Reading a minibinder interface on a Legionella DUF995 protein

The binder covers a patch of strands and loops on a DUF995 domain-containing protein from Legionella, where hydrophobic side chains lie among glycines, lysines and arginines. All structures and binding outcomes here are computed estimates, and none has been measured.

Target sequence: MAFLKRMILILLFPIGSVNSAHYLTTSEIKTLLSGHSSVFFGNHGGVKFTGYGCWNKNGSIYGYTYILGKKRNWTGTWYIKNNQYCRTLNAYGKSQFRCLRVQQINTNTIRFIKSDGSISSTSKLQ

Starting minibinder, 83 residues: MLKDGKYILIDKETFESIGGDFDELLKAIKEFGLKPSAYYNFDDNIIELDYTYEEFKELVKNNKESLIKAIDNGLEIKLTKIK

In the starting model, the binder's strand 2 lies against target H44, V47, F49 and I67, and the following loop reaches target R98 and K114. Binder strand 3 runs past target K70 and R72, helix 3 meets target L68 and K70, and helix 4 covers target G45 to V47. Every mutation is in the binder, and each mutant is compared with the parent sequence, meaning the best design so far.

Is binding to the target lower or higher after F42→N?

Prediction: Much lower. In the parent, F42 on strand 2 rests against target H44, F49 and I67. The mutant cannot be placed reliably, but a small polar amide is probably a poor substitute for a ring on this largely nonpolar patch.

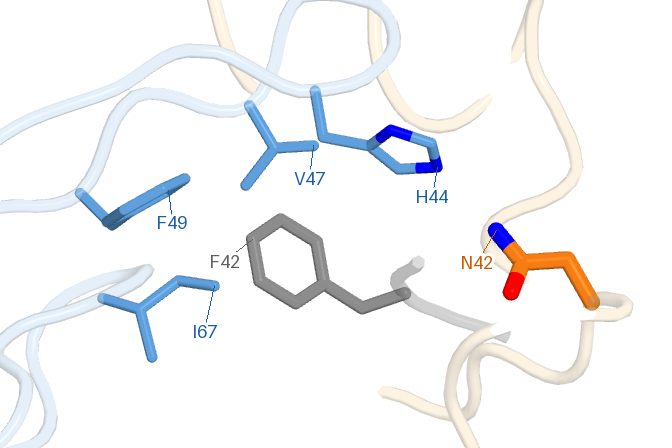
F42→N laid onto the parent's pose, with the old side chain gray, the new one orange, and target H44, V47, F49 and I67 blue. These views use one predicted model apiece and draw its polar contacts as dashes; a bond that most other predictions lack is treated as absent in the text.

How does the mutant with D44→E and L49→I bind compared with the parent sequence?

Prediction: It binds more weakly. Binder loop residue D44 forms a salt bridge with target R98, while L49 on strand 3 touches target I67, L68, K70 and R72. Both mutations preserve chemistry, suggesting that shape matters, but the new pose is uncertain and neither can be singled out.

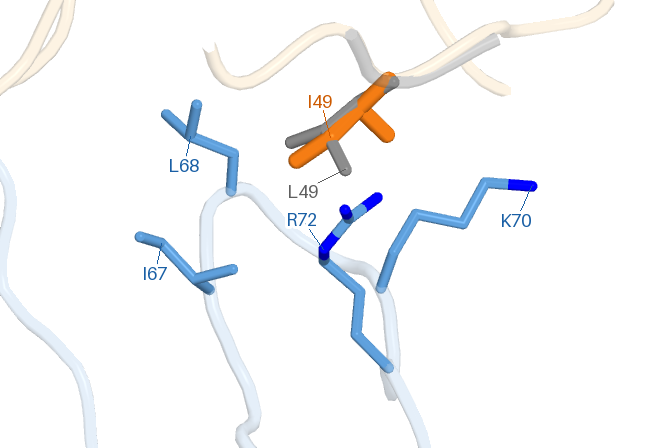
L49→I beside target I67, L68, K70 and R72.

True or false: D43→Q with K69→L strengthens binding?

Prediction: False; binding gets much weaker. Binder loop residue D43 pairs with target R98 and K114 and hydrogen-bonds to target S120, while K69 on helix 4 touches target G46. Losing the acid may be costly, although no dependable pose emerges and the two effects cannot be separated.

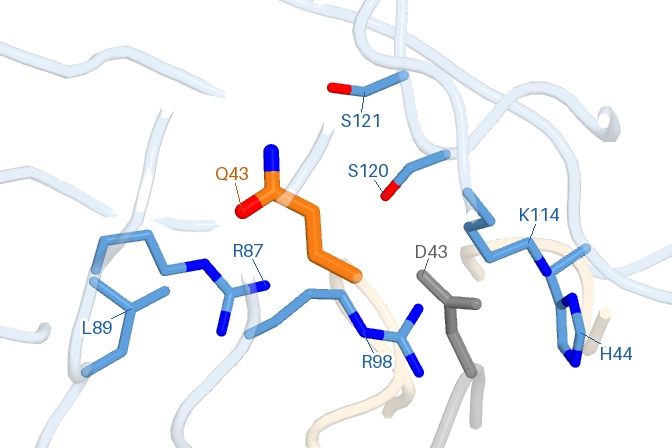
D43→Q laid onto the parent's pose, with target H44, R87, L89, R98, K114, S120 and S121.

Does E55→D lower or raise binding?

Prediction: It lowers it greatly. E55 on helix 3 forms a salt bridge with target K70. Aspartate keeps the charge but is one carbon shorter, so it may fail to reach, though the mutant's placement is too uncertain to confirm this.

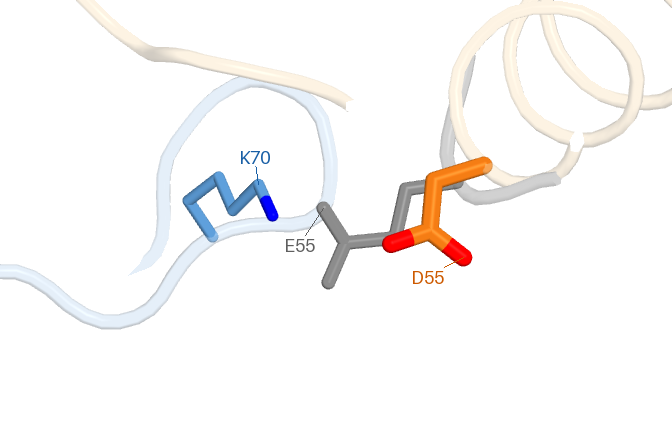
E55→D beside target K70.

How does the D43→L mutant compare with the parent sequence?

Prediction: It binds more weakly. Leucine leans on target H44 and makes a backbone hydrogen bond to target Q96, but the salt bridges to target R98 and K114 disappear, along with aspartate's hydrogen bonds. The new contacts apparently do not repay the loss of charge pairing.

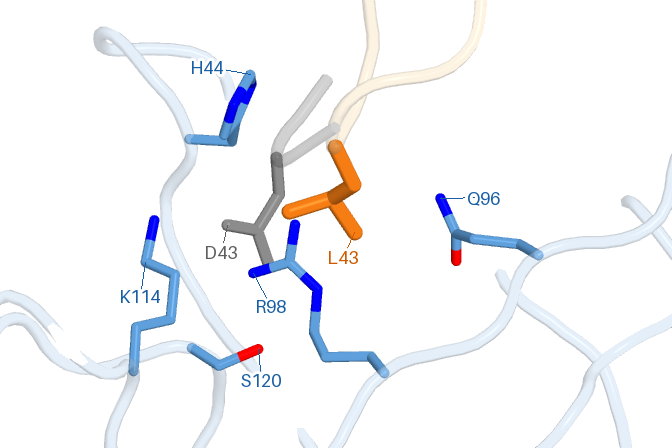
D43→L among target H44, Q96, R98, K114 and S120.

True or false: Y51→Q strengthens binding?

Prediction: False; binding becomes far weaker. Y51 on strand 3 hydrogen-bonds to the backbone of target L68 and lies against target K70. The mutant has no trustworthy pose. Glutamine can also form hydrogen bonds, but it probably lacks the reach and flat surface to do both jobs.

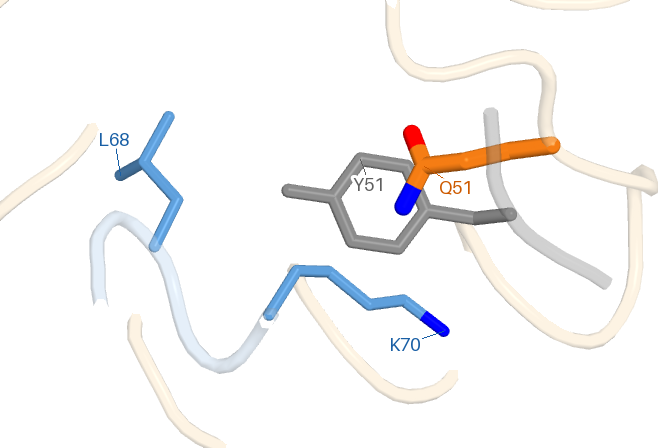
Y51→Q beside target L68 and K70.

Is binding lower or higher after N45→S and N73→K together?

Prediction: Lower. On strand 3, N45 rests against target Q96, which the shorter serine only grazes. On helix 4, lysine still touches target G45 but loses the hydrogen bond that N73 makes to its backbone. These contacts do not establish which mutation is responsible.

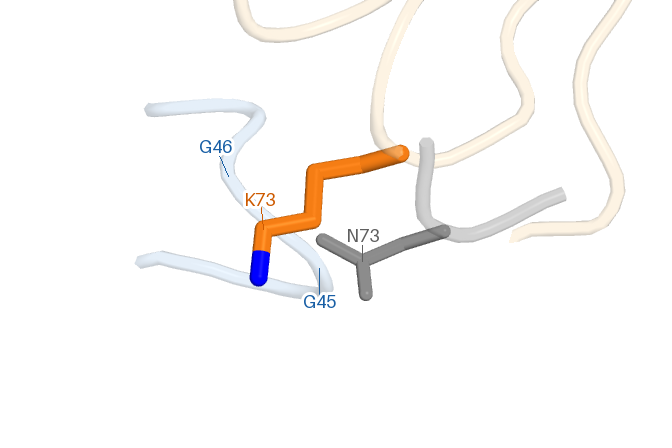
N73→K near target G45 and G46.

How does the F42→V mutant bind relative to the parent sequence?

Prediction: Far more weakly. Valine is hydrophobic, but it is probably too short to span target H44, F49 and I67 as phenylalanine does. Its pose is unresolved, yet the outcome suggests that nonpolar character alone is not enough here.

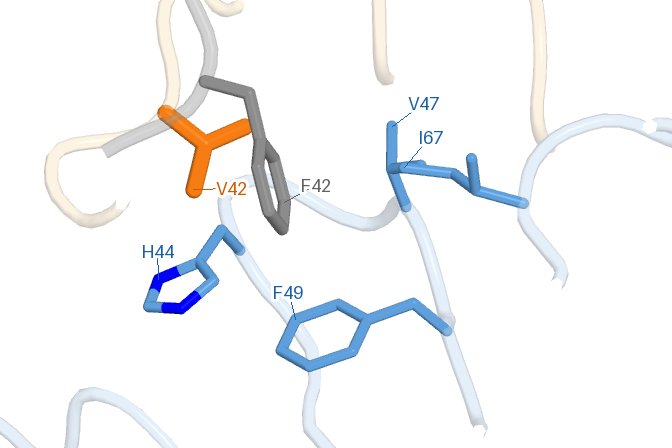
F42→V with target H44, V47, F49 and I67.

True or false: K69→Y strengthens binding?

Prediction: False; binding gets weaker. Binder K69 lies against G46 in a target loop. A bulky, rigid ring may fit poorly so close to the target's backbone, but there is no reliable mutant pose to show it.

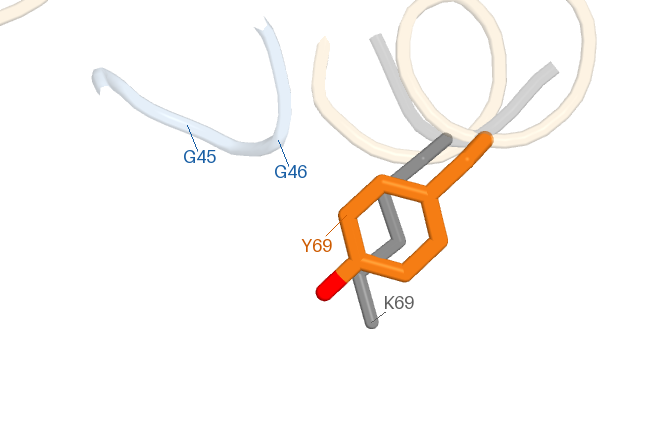
K69→Y near target G45 and G46.

Is binding lower or higher after L49→E?

Prediction: Lower. An acid might seem suited to target K70 and R72, but binder L49 makes packing contacts with them and with target I67 and L68. The mutant's placement is uncertain, and a plausible cost is putting a charge against those nonpolar neighbours.

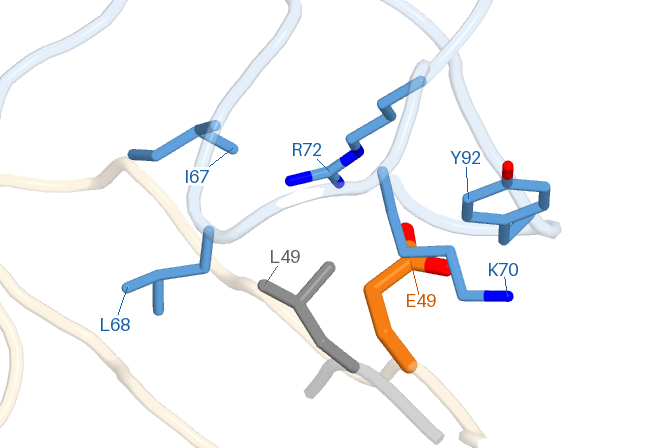
L49→E among target I67, L68, K70, R72 and Y92.

How does the mutant with D43→L and I46→K compare with the parent sequence?

Prediction: It binds much more weakly. The acid that pairs with target R98 and K114 is removed, and a lysine arrives on strand 3 where I46 only brushes target K94 and Q96. Since D43→L alone costs less, I46→K appears to add harm, perhaps through charge repulsion, although the pose remains unsettled.

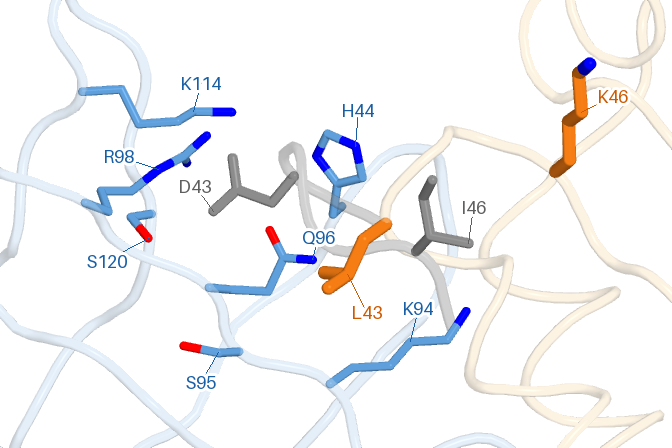
D43→L and I46→K laid onto the parent's pose, with target H44, K94, S95, Q96, R98, K114 and S120.

True or false: K69→N strengthens binding?

Prediction: True, binding improves. Asparagine keeps the contact with target G46 and adds a hydrogen bond to its backbone, suggesting that a short amide suits this glycine loop. Binder F42 and S66 now touch target V47, and S66 bonds to the backbone of target K48. Binder Y40 lets go of target H44, and binder D43 loses its backbone bond to target R98. This mutant becomes the parent sequence.

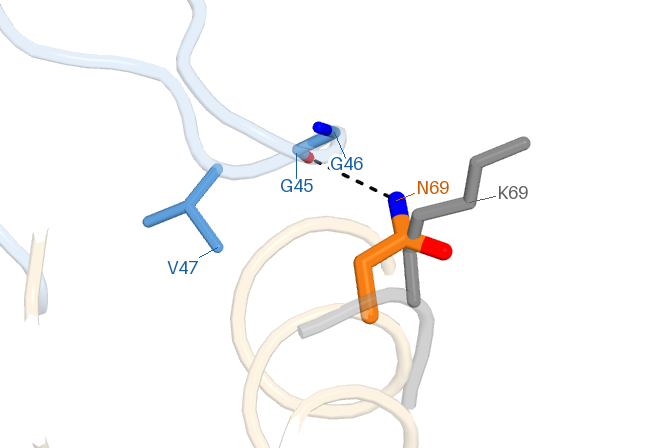
K69→N beside target G45, G46 and V47.

Does F42→M lower or raise binding?

Prediction: It lowers it. Methionine still meets target H44 and I67 but misses target V47 and F49. Binder S66 also loses contact with target V47, although binder D43 regains its backbone bond to target R98. A flexible nonpolar chain seems to replace only part of the ring's surface.

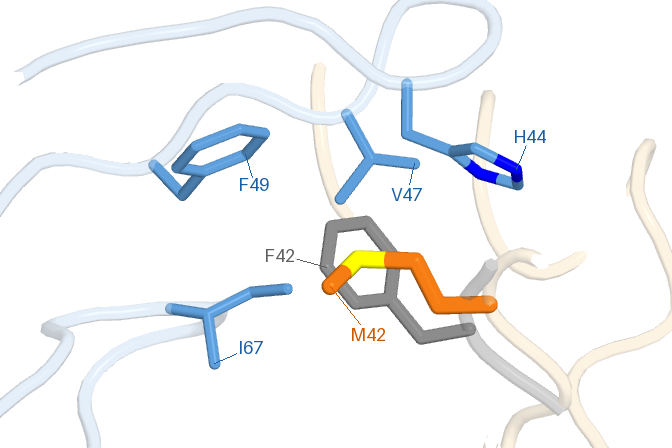
F42→M with target H44, V47, F49 and I67.

How does the mutant with S37→T and N73→S bind compared with the parent sequence?

Prediction: It binds more tightly. The contacts do not explain why. Position 37 on strand 2 has no lasting target contact before or after, and serine at 73 gives up the bond to the backbone of target G45. Binder F42 also leaves target V47, and binder D43 loses its backbone bond to target H44. Both mutations join the parent sequence, with neither credited alone.

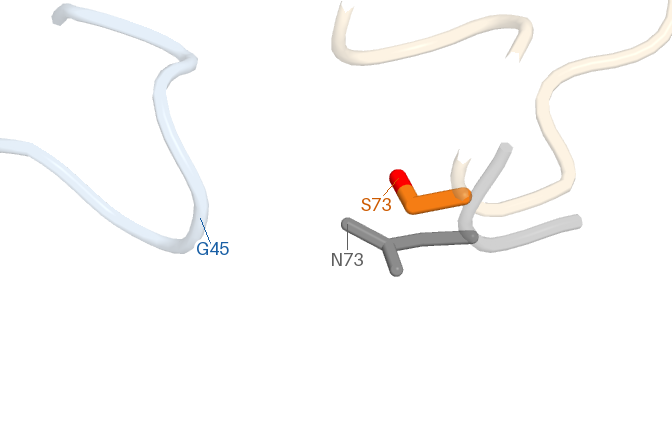
N73→S near target G45.

True or false: F42→T strengthens binding?

Prediction: False; binding gets much weaker. Packing against target H44, F49 and I67 gives way to a backbone hydrogen bond with target Q96. Binder I46 picks up contacts with target R72 and K94, but losses include the salt bridge from binder D43 to target K114. As with asparagine and valine, the side chain is probably too small for the patch.

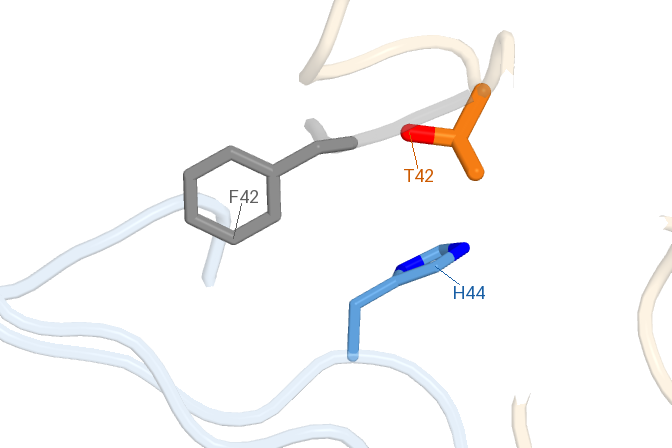
F42→T beside target H44, with the parent laid onto the mutant's pose.

Is binding lower or higher after D43→Q and D50→V together?

Prediction: Much lower. The binder shifts, and neither new residue keeps a steady hold on the target. Gone are the salt bridges from D43 to target R98 and K114, and the backbone hydrogen bond from D50 on strand 3 to target K70. Removing acids near this basic surface probably hurts, but each mutation's share is unknown.

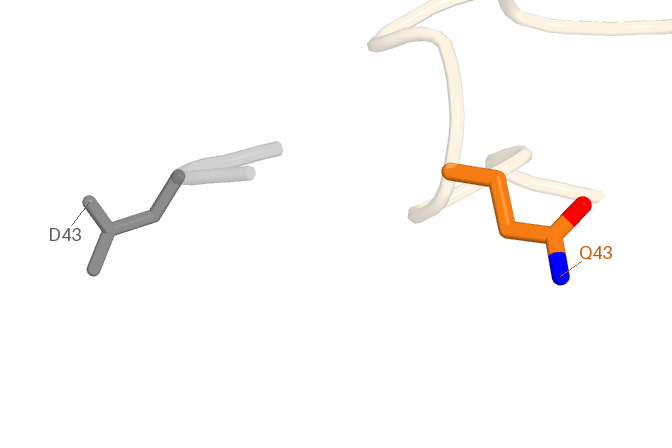
D43→Q with the parent laid onto the mutant's pose and no target residue close enough to draw.

How does the N63→E mutant compare with the parent sequence?

Prediction: It binds more tightly. Binder loop residue N63 hardly reaches target G69, whereas glutamate hydrogen-bonds to its backbone, plausibly thanks to its extra length. Binder Y40 also gains hydrogen bonds to target H44 and contact with target L68, while binder I47 and A70 part from target I67 and L68, respectively. N63→E is carried forward.

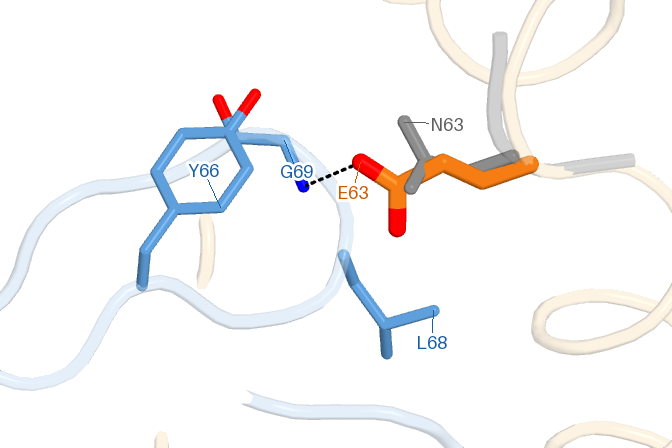
N63→E near target Y66, L68 and G69.

True or false: Y40→H strengthens binding?

Prediction: False; binding becomes far weaker. Y40 on strand 2 hydrogen-bonds to target H44 and nestles against target V47, I67 and L68. Histidine sustains none of this, probably because it is shorter and more polar. Binder F42 also loses target F49, and the backbone bonds made by binder D43 and I46 rearrange.

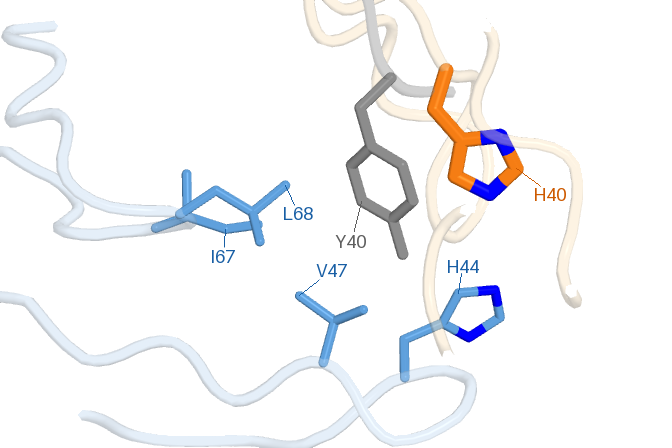
Y40→H among target H44, V47, I67 and L68.

The best design overall carries S37→T, N63→E, K69→N and N73→S. It is predicted to bind far better than the starting design, and its interface is modelled with confidence.

Final sequence: MLKDGKYILIDKETFESIGGDFDELLKAIKEFGLKPTAYYNFDDNIIELDYTYEEFKELVKNEKESLINAIDSGLEIKLTKIK

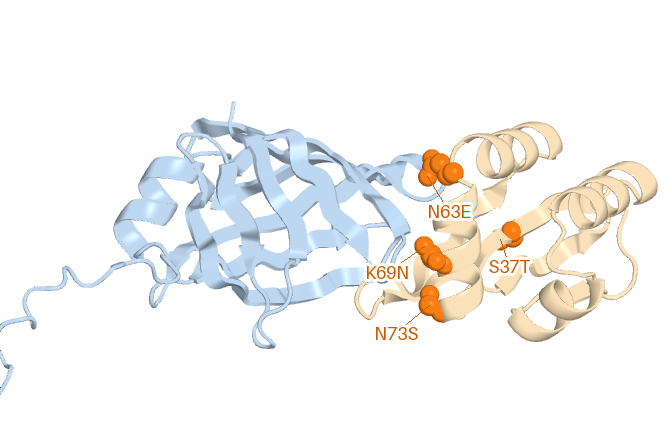
The final complex, with the target pale blue, the binder pale orange, and side chains that differ from the start as orange spheres.

For this target, the predictions favor large aromatic side chains on binder strand 2: tyrosine at 40 to bond with target H44 and cover target V47, I67 and L68, and phenylalanine at 42 to span target H44, F49 and I67. On strand 3 they favor leucine at 49 and tyrosine at 51, against target L68 and K70. Around these, binder acids meet the target's basic residues, with D43 reaching R98 and K114, D44 reaching R98, and E55 reaching K70.

At the target's glycine loops, the predictions favor polar side chains that can hydrogen-bond to the backbone, namely binder E63 for target G69 and binder N69 for target G46. Binder T37 and S73 are favored as a pair, for no clear reason. The changes to avoid, by the same predictions, are shrinking or removing the rings at binder positions 40, 42 and 51, neutralizing D43, shortening E55, putting an acid at 49 or a bulky ring at 69, and probably adding a lysine at 46.